Scientist: The target is 6,7-dimethyl-8-ribityllumazine synthase from Chloroflexota, with this sequence: MAEKINLDKFFEKKFLDGSTLRIGIVVSIFNHEITSQMYNVAYNELIKNGVDEKKIKKVNVPGAFELPIMCKKMAETKKFDSIIAIGVVIKGETDHYEFVATNATKGISNTSLITGVPIIFGILTTNNYEQARDRIIDSEYYAKTAIIVPNTINYL

The starting minibinder is: SWDGLTEEEIKEVVRKEIREIYEAFKKQGKSWSLFINYLQVEYVGRLKAYGISAQVLVEFVEELQ

The two are predicted to dock like this:
């Protein structure tokens, strides 16, 4: 099907040279079977696009609720050109699914605006585990976004 | 190109486009995160180049709810 081809075309001819970038990746431990694979997919895509492995910093947090505050602290150090937030929230695993998803989204957006450091949203909010597993490969796009956005801003 | 448009005209163009993109992503079963990534790639640099705060993206996304 052409669905993934459309996103690949969208990313075609973007600023995908990561060779000068310093990238943080914050990974939620909750649902780690999935989030660890998301991390590996994003990490490999960063390397593929020239990011120096010594310039990638992984930080773990307990769950998606902690992603905004960790991203904020990392952005405030000014040691990163972008930060990828990775998490998985599955409906029914928490009594407060909607609150957690909304709070993470707003917290990450506000952090990016306040600090000027792009925070890349890589949080899956799904109805079940299978749906989350099927979307692990989408982490390639989180990595590409983490390269494109800071490069676009730096050309201004 | 947004050349020649006022800030308010640009915002209205972006607001309408974001709703259209959202509906397309939803129809195709693409995730919320991919939608947000798409908006970041498409709009963040362009808005900055025109002197418009990227906060408008947050506002327009919230309007989709």
């Amino acid at each position: 099907m052409a669905e993934k081809i459309n996103l690949d075309k969208f990313f075609e001819k973007k600023f995908l040279d990561g060779s000068t970038l310093r990238i943080g990746i914050v990974v939620s431990i909750f649902n780690h079977e999935i989030t660890s694979q998301m991390y590996n997919v994003a990490y490999n895509e960063l390397i593929k696009n020239g990011v120096d492995e010594k310039k990638i910093k992984k930080v773990n947090v307990p769950g998606a609720f902690e992603l905004p505050i960790m991203c904020k602290k990392m952005a405030e150090t000014k040691k990163f050109d972008s930060i990828i937030a990775i998490g998985v929230v599955i409906k029914g695993e928490t009594d407060h699914y909607e609150f957690v998803a909304t709070n993470a989204t707003k917290g990450i957006s506000n952090t990016s605006l306040i600090t000027g450091v792009p925070i890349i949203f890589g949080i899956l909010t799904t109805n079940n585990y299978e749906q989350a597993r099927d979307r692990i490969i989408d982490s390639e796009y989180y990595a590409k976004t983490a390269i494109i956005v800071p490069n676009t801003i730096n050309y201004l | 190109s947004w050349d020649g448009l006022t800030e308010e005209e640009i915002k209205e163009v972006v607001r309408k486009e974001i709703r259209e993109i959202y509906e397309a992503f939803k129809k195709q079963g693409k995730s919320w995160s991919l939608f947000i990534n798409y908006l970041q790639v498409e709009y963040v640099g362009r808005l900055k180049a025109y002197g418009i705060s990227a906060q408008v993206l947050v506002e327009f996304v919230e309007e989709l709810q």

Colleague: All the structures and outcomes here are computed predictions, not measurements.

Scientist: What happens with proline in place of the binder's Val41, methionine in place of Lys48 and glycine in place of Ala49?

Colleague: A large predicted loss, with no reliable placement on the target. Val41, in the binder's second helix, sits against the target's Phe10, Phe11, Lys14, Thr145 and Ile148, while Lys48 and, faintly, Ala49 reach its Leu156. Proline may disrupt the helix, though the three changes can't be separated.

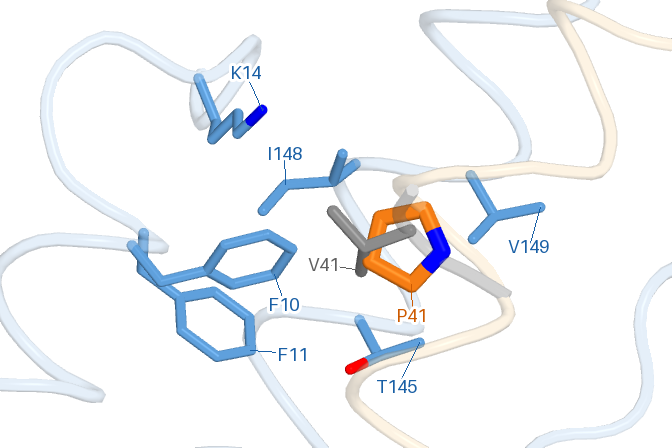
Proline in place of Val41, overlaid on the parent's pose near target Phe10, Phe11 and Thr145, with the old side chain gray, the new orange and the target blue. Here and below, any dashes link polar atoms that lie close in one sampled model; a bond that most other predictions lack is treated as absent in the text.

Scientist: And asparagine in place of Ala54, in the third helix?

Colleague: The prediction is essentially level, so the parent stays. Either side chain only grazes the target's Leu113.

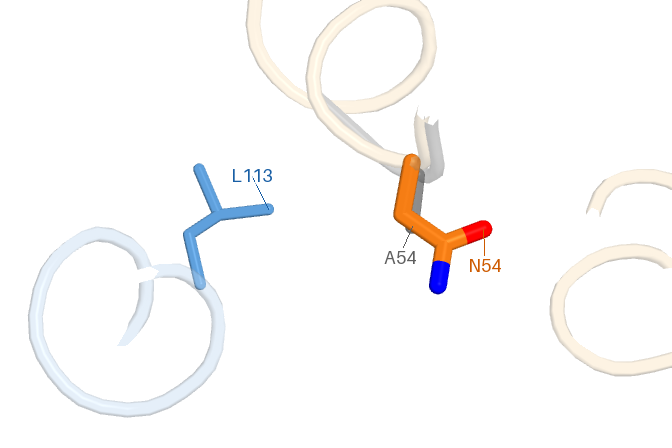
Asparagine in place of Ala54, beside target Leu113.

Scientist: What about threonine in place of Asn37, in the second helix?

Colleague: It comes out far behind in the prediction, and no dependable pose remains. Asn37 hydrogen-bonds to the backbone of the target's Phe121 and to Thr145, and rests against Tyr142. Threonine is shorter and lacks the amide, so it probably can't bridge the target's strand and helix that way.

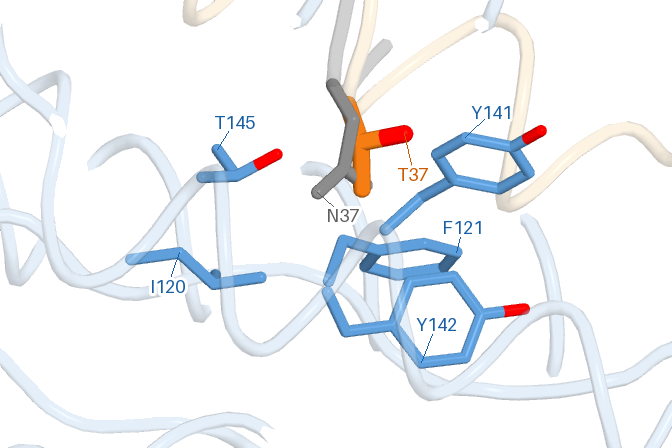
Threonine in place of Asn37, with target Phe121, Tyr142 and Thr145.

Scientist: Suppose we put lysine in place of Tyr38, alanine in place of Gly45 and threonine in place of Ala49?

Colleague: The predicted loss is large, and the binder's position becomes uncertain. Tyr38 lies against the target's Phe10, while the other two just brush Leu156. Trading a ring for a charge beside Phe10 could be costly, but so could replacing a flexible loop glycine.

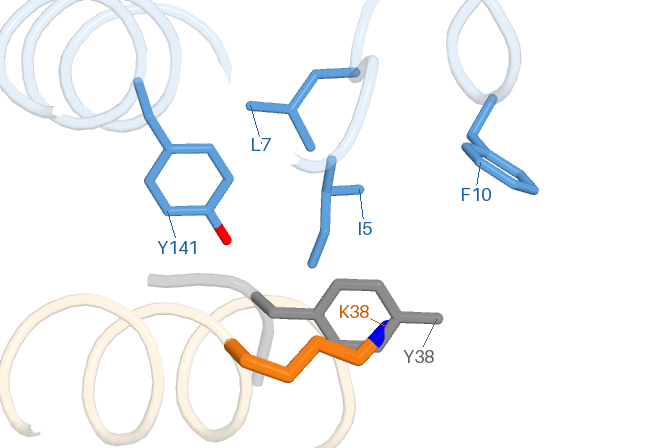
Lysine in place of Tyr38, near target Leu7 and Phe10.

Scientist: How about methionine in place of Lys30, phenylalanine in place of Val41 and alanine in place of Val44?

Colleague: That falls far behind in the prediction, without a trustworthy pose. In the parent, Lys30 meets the target's Leu7, and Val44 its Ile153. Phenylalanine may overfill the space around Val41, and alanine offers Ile153 less surface, though neither is tested alone.

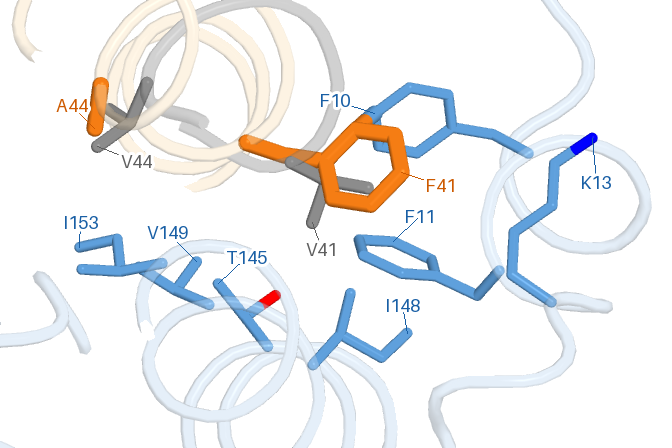
Phenylalanine in place of Val41 and alanine in place of Val44, near target Phe10, Ile148 and Ile153.

Scientist: What of asparagine in place of Gln28, valine in place of Asn37 and phenylalanine in place of Tyr38?

Colleague: A large predicted loss. Val37 still touches the target's Tyr142 and Thr145, but its side chain can't hydrogen-bond, and the binder's Ser33 switches from the backbone of target Ile123 to Tyr142. Phe38 keeps target Phe10 and adds Ile5, while Asn28 loses a faint touch on Glu3. Given the threonine result, I suspect the missing Asn37 amide.

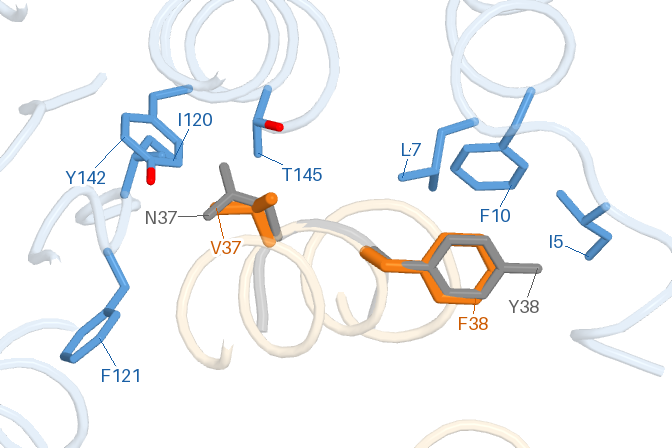
Valine in place of Asn37 and phenylalanine in place of Tyr38, with target Phe10, Phe121 and Thr145.

Scientist: And arginine in place of Leu47, in the third helix?

Colleague: This is a predicted gain, and it becomes the parent. Neither residue makes lasting contact with the target, so there is no direct explanation. Elsewhere, the binder's Trp32 gains packing and a hydrogen bond with target Thr105, and Gln40 reaches Ile120, while contacts with target Leu113 and Leu156 drop away. The binder may settle a little differently.

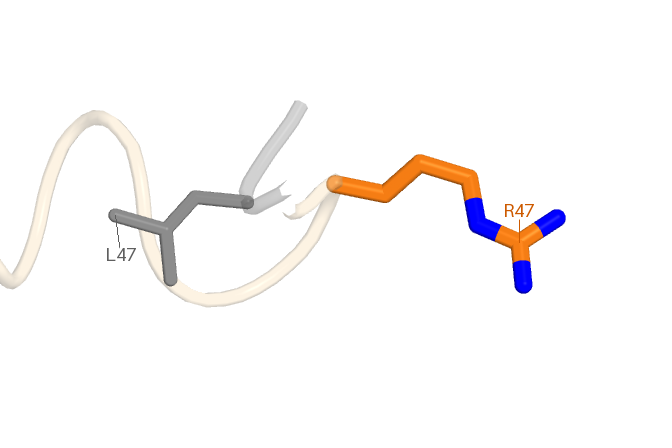
Arginine in place of Leu47, with no target residue close enough to draw.

Scientist: What about tyrosine in place of Lys30, leucine in place of Glu42 and histidine in place of Arg46?

Colleague: The variant comes out ahead in the prediction, and all three changes carry forward. Tyr30, in the loop before the second helix, keeps the contact with target Leu7 and adds a hydrogen bond to the backbone of Ile5. Leu42 settles against target Phe10, which glutamate only skimmed, and a nonpolar side chain should suit that ring. His46, like the arginine, stays clear of the target. The credit can't be divided among them.

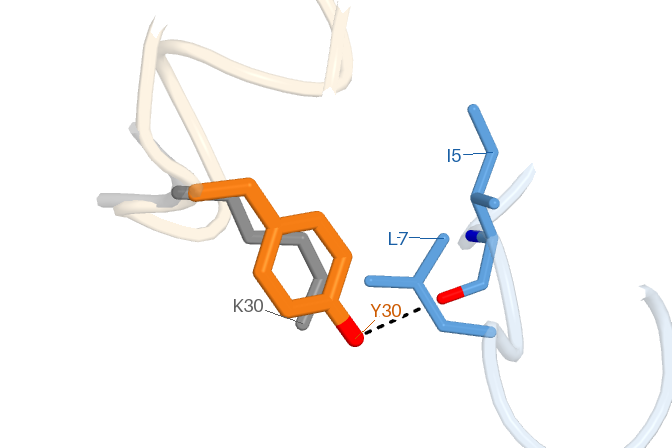
Tyrosine in place of Lys30, beside target Ile5 and Leu7.

Scientist: Then phenylalanine in place of Trp32, isoleucine in place of Val41 and glutamate in place of Leu42?

Colleague: A predicted loss, so the parent stands. Phe32 keeps the target's Phe121 but loses Thr105, and Glu42 hardly reaches Phe10. Ile41 holds the same partners as valine, which points toward the other two changes. A new salt bridge from the binder's Glu62 to target Lys106 apparently doesn't compensate.

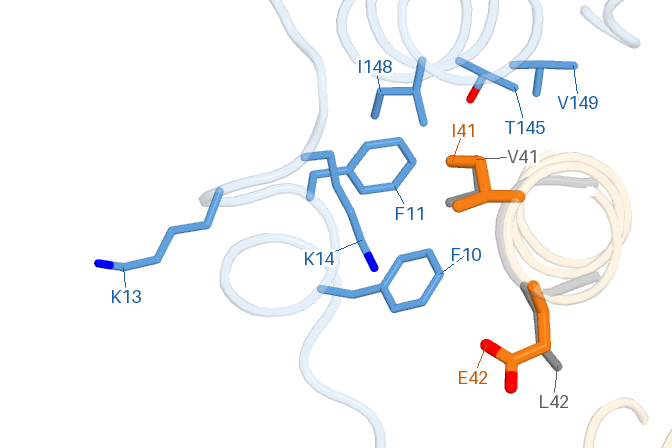
Isoleucine in place of Val41 and glutamate in place of Leu42, near target Phe10, Phe11 and Ile148.

Scientist: How does it go with valine in place of Ala24, phenylalanine in place of Tyr30 and glycine in place of Ser33?

Colleague: The prediction shows a large loss and no settled pose. Ala24 touches the target's Ile5, Tyr30 bonds to that residue's backbone, and Ser33 bonds to the backbone of target Ile123 while nestling against Phe121 and Tyr142. Removing both hydroxyls may undo those bonds, and glycine could also loosen the second helix.

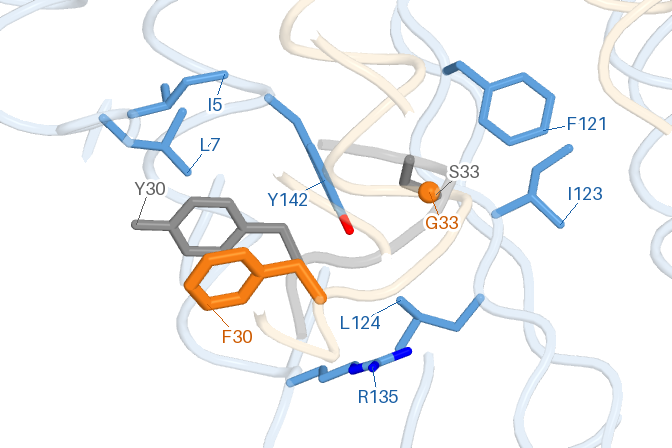
Phenylalanine in place of Tyr30 and glycine in place of Ser33, overlaid on the parent's pose near target Ile5, Phe121 and Ile123.

Scientist: And arginine in place of Gln28, leucine in place of Tyr38 and histidine in place of Val41?

Colleague: It lands far behind in the prediction, with no convincing placement. In this parent, Gln28 hydrogen-bonds to the backbone of target Ile5, and Tyr38 covers Ile5, Leu7 and Phe10. Leucine likely covers less, and histidine brings a polar ring into Val41's largely hydrophobic site. Any of the three could be responsible.

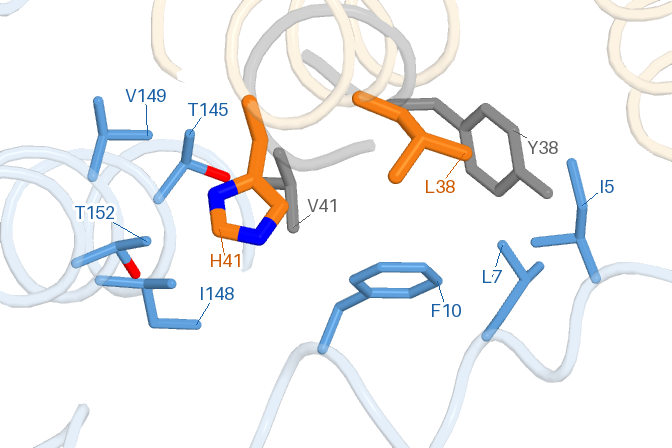
Histidine in place of Val41 and leucine in place of Tyr38, near target Leu7, Phe10 and Ile148.

Scientist: What does glutamate in place of Ala24 do by itself?

Colleague: It makes no real difference to the prediction and isn't kept. Both side chains lean on the target's Ile5 from the first helix, so there seems to be room for a longer, charged residue.

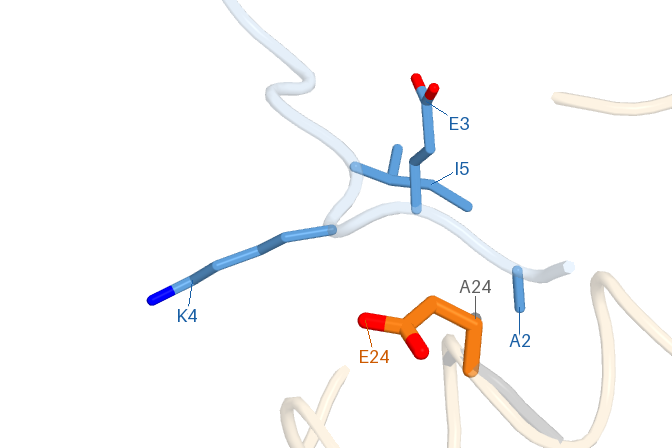
Glutamate in place of Ala24, beside target Lys4 and Ile5.

Scientist: And asparagine in place of Leu34, in the second helix?

Colleague: About even in the prediction, leaving the parent in place. Leucine touches the target's Leu7, Asp138 and Tyr141, and asparagine keeps only Leu7. The binder's Asn37 also loses its bond to target Thr145, while Trp32 picks up Ala101. The contacts don't show why this costs so little.

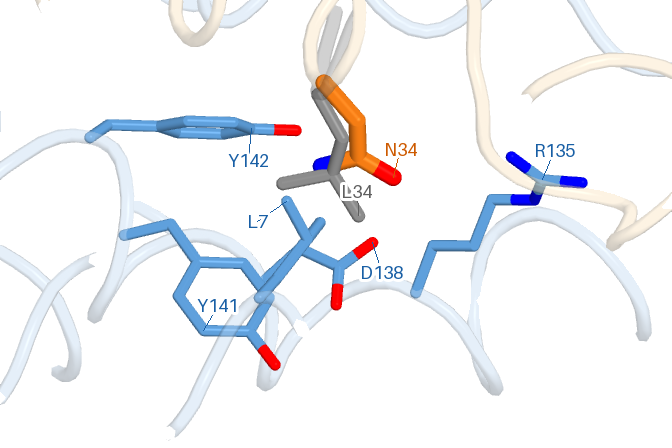
Asparagine in place of Leu34, with target Leu7, Asp138 and Tyr141.

Scientist: What if glutamate in place of Ala24 comes with threonine in place of Ser31 and isoleucine in place of Val58?

Colleague: Together they give a predicted gain and form the new parent. Glu24 stays on the target's Ile5, and Thr31 on Arg135, as serine was. Ile58, in the third helix, extends valine's contact with target Lys106 to Ser109. Glu24 alone was neutral, so the slightly larger side chains at 31 and 58 are likelier contributors. The binder's Asn37 loses its bond to target Thr145 but keeps the one to Phe121.

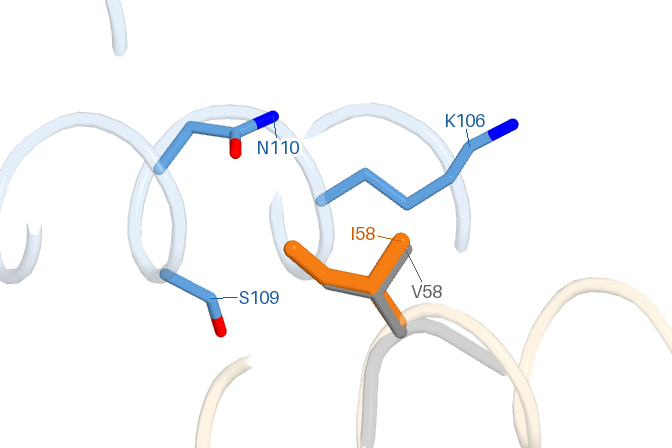
Isoleucine in place of Val58, near target Lys106, Ser109 and Asn110.

Scientist: How about isoleucine in place of Leu34, leucine in place of Tyr38 and glycine in place of Glu62?

Colleague: That brings a large predicted loss. Ile34 keeps leucine's partners, and position 62 only grazes target Lys106 either way. Leu38 retains the target's Phe10 but gives up Ile5 and Leu7, and the binder's Val41 slips off Thr145 and Ile148. Losing the broad ring is a plausible cause, though glycine may also weaken the third helix.

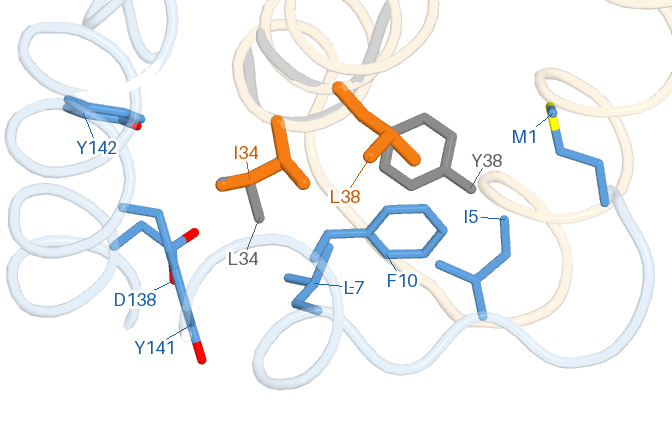
Isoleucine in place of Leu34 and leucine in place of Tyr38, with target Ile5, Leu7, Phe10 and Tyr141.

Scientist: And phenylalanine in place of Leu57, in the third helix?

Colleague: It comes out behind in the prediction. Both residues rest on the target's Thr105, but the binder's Val61 now loses its own contact there. The bulkier ring may hold the helix away.

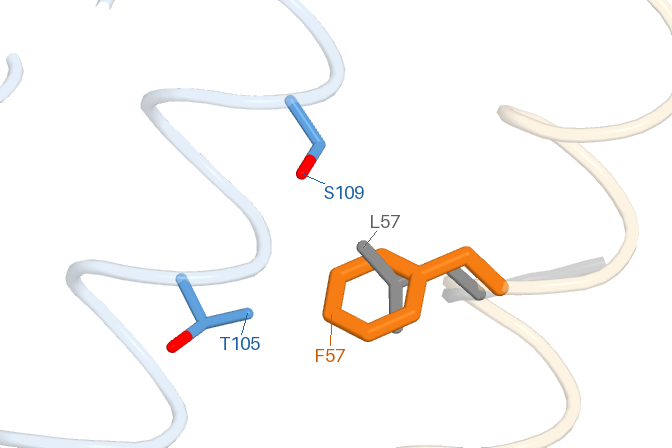
Phenylalanine in place of Leu57, beside target Thr105 and Ser109.

Scientist: What about phenylalanine in place of Trp32, on its own?

Colleague: The result is a predicted loss. Phenylalanine still lies against the target's Thr105 and Phe121, but without tryptophan's ring NH it loses the hydrogen bond to Thr105. That bond, or the larger ring, probably matters. The binder's Asn37 regains its bond to target Thr145, which doesn't rescue the variant.

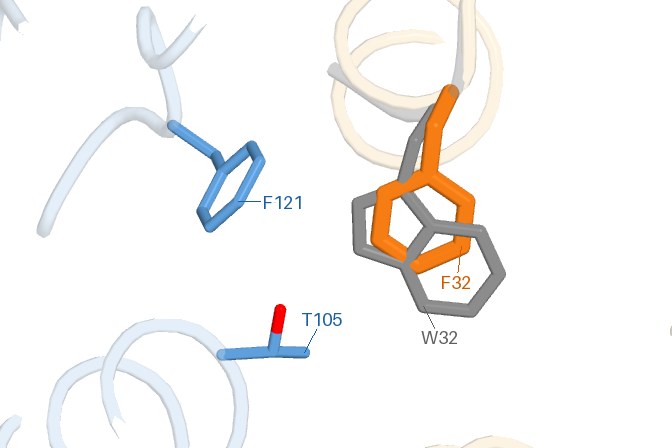
Phenylalanine in place of Trp32, with target Thr105 and Phe121.

Scientist: Suppose we put methionine in place of Glu20, glutamine in place of Glu24 and asparagine in place of Leu34?

Colleague: The prediction hardly moves, and the parent is retained. Position 20 stays off the target, and Gln24 keeps its Ile5. Asn34 holds target Leu7, loses Tyr141 and hydrogen-bonds to Asp138. As before, this site, lined by both polar and nonpolar residues, seems to accept either kind.

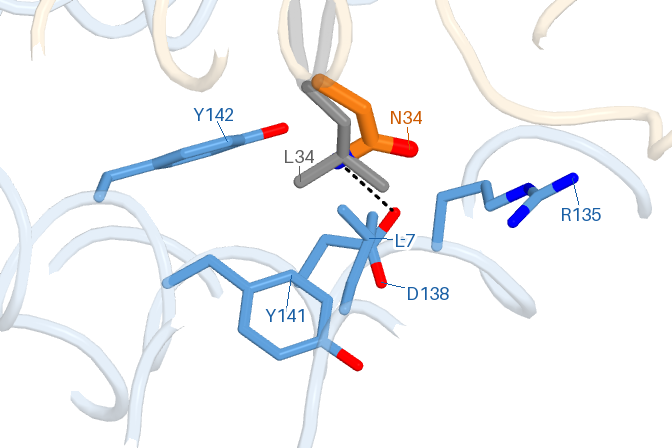
Asparagine in place of Leu34, near target Leu7, Asp138 and Tyr141.

Scientist: And aspartate in place of Gly29, leucine in place of Asn37 and glutamine in place of Val61?

Colleague: The variant ends up far behind in the prediction. Asp29 trades a backbone hydrogen bond with the target's Arg135 for a salt bridge, and Gln61 bonds to Thr105 but leaves Lys106. Leu37 touches target Phe11, Tyr141, Tyr142 and Thr145, yet loses the bond to the Phe121 backbone. That loss fits the other results at position 37, though it isn't isolated here.

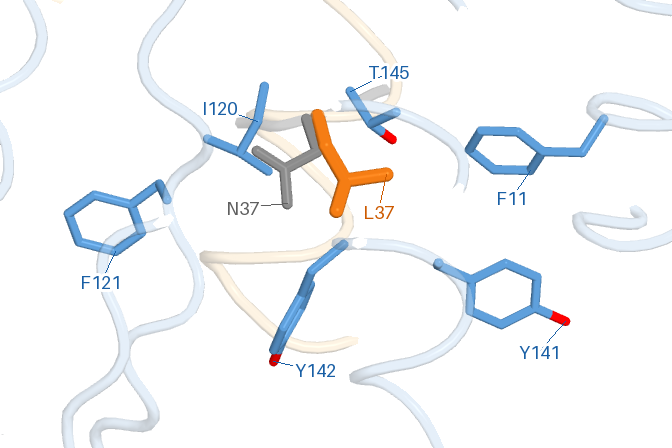
Leucine in place of Asn37, with target Phe11, Phe121, Tyr142 and Thr145.

Scientist: Which design is best overall?

Colleague: The parent carrying Glu24, Tyr30, Thr31, Leu42, His46, Arg47 and Ile58. It comes out far ahead of the start in the prediction, with a confidently modelled interface. Its sequence is: SWDGLTEEEIKEVVRKEIREIYEEFKKQGYTWSLFINYLQVLYVGHRKAYGISAQVLIEFVEELQ

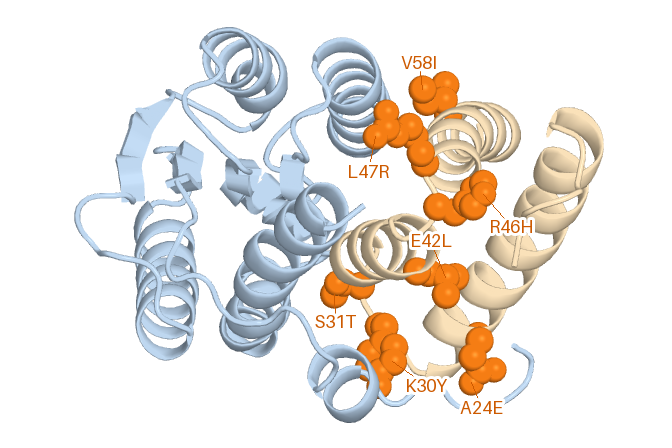
The whole final complex, with the target pale blue, the binder pale orange and side chains that differ from the start as orange spheres.

Scientist: So what does this target want from a binder?

Colleague: The predictions favor a second helix that hydrogen-bonds to the target's strand backbone, with Ser33 to Ile123, Asn37 to Phe121 and Gln40 to Ile119. Asn37 has the strongest support, since every variant replacing it falls far behind. Tryptophan is preferred at 32, where it both packs against and bonds to target Thr105.

Around the target's Ile5, Leu7 and Phe10, the favored designs have tyrosines at 30 and 38, leucine at 42 and a compact hydrophobic residue at 41, with Gln28 and Tyr30 bonding to the Ile5 backbone. That evidence comes mostly from combined changes. Along target Thr105 and Lys106, they use aliphatic side chains at 57, 58 and 61. Arginine is favored at 47 despite making no steady contact, and positions 24, 34 and 54 tolerate polar replacements.

The predictions argue against giving up the Asn37 amide, shrinking Trp32 or putting phenylalanine at 57 and, less certainly, against losing the ring at 38 or placing proline or a ring at 41.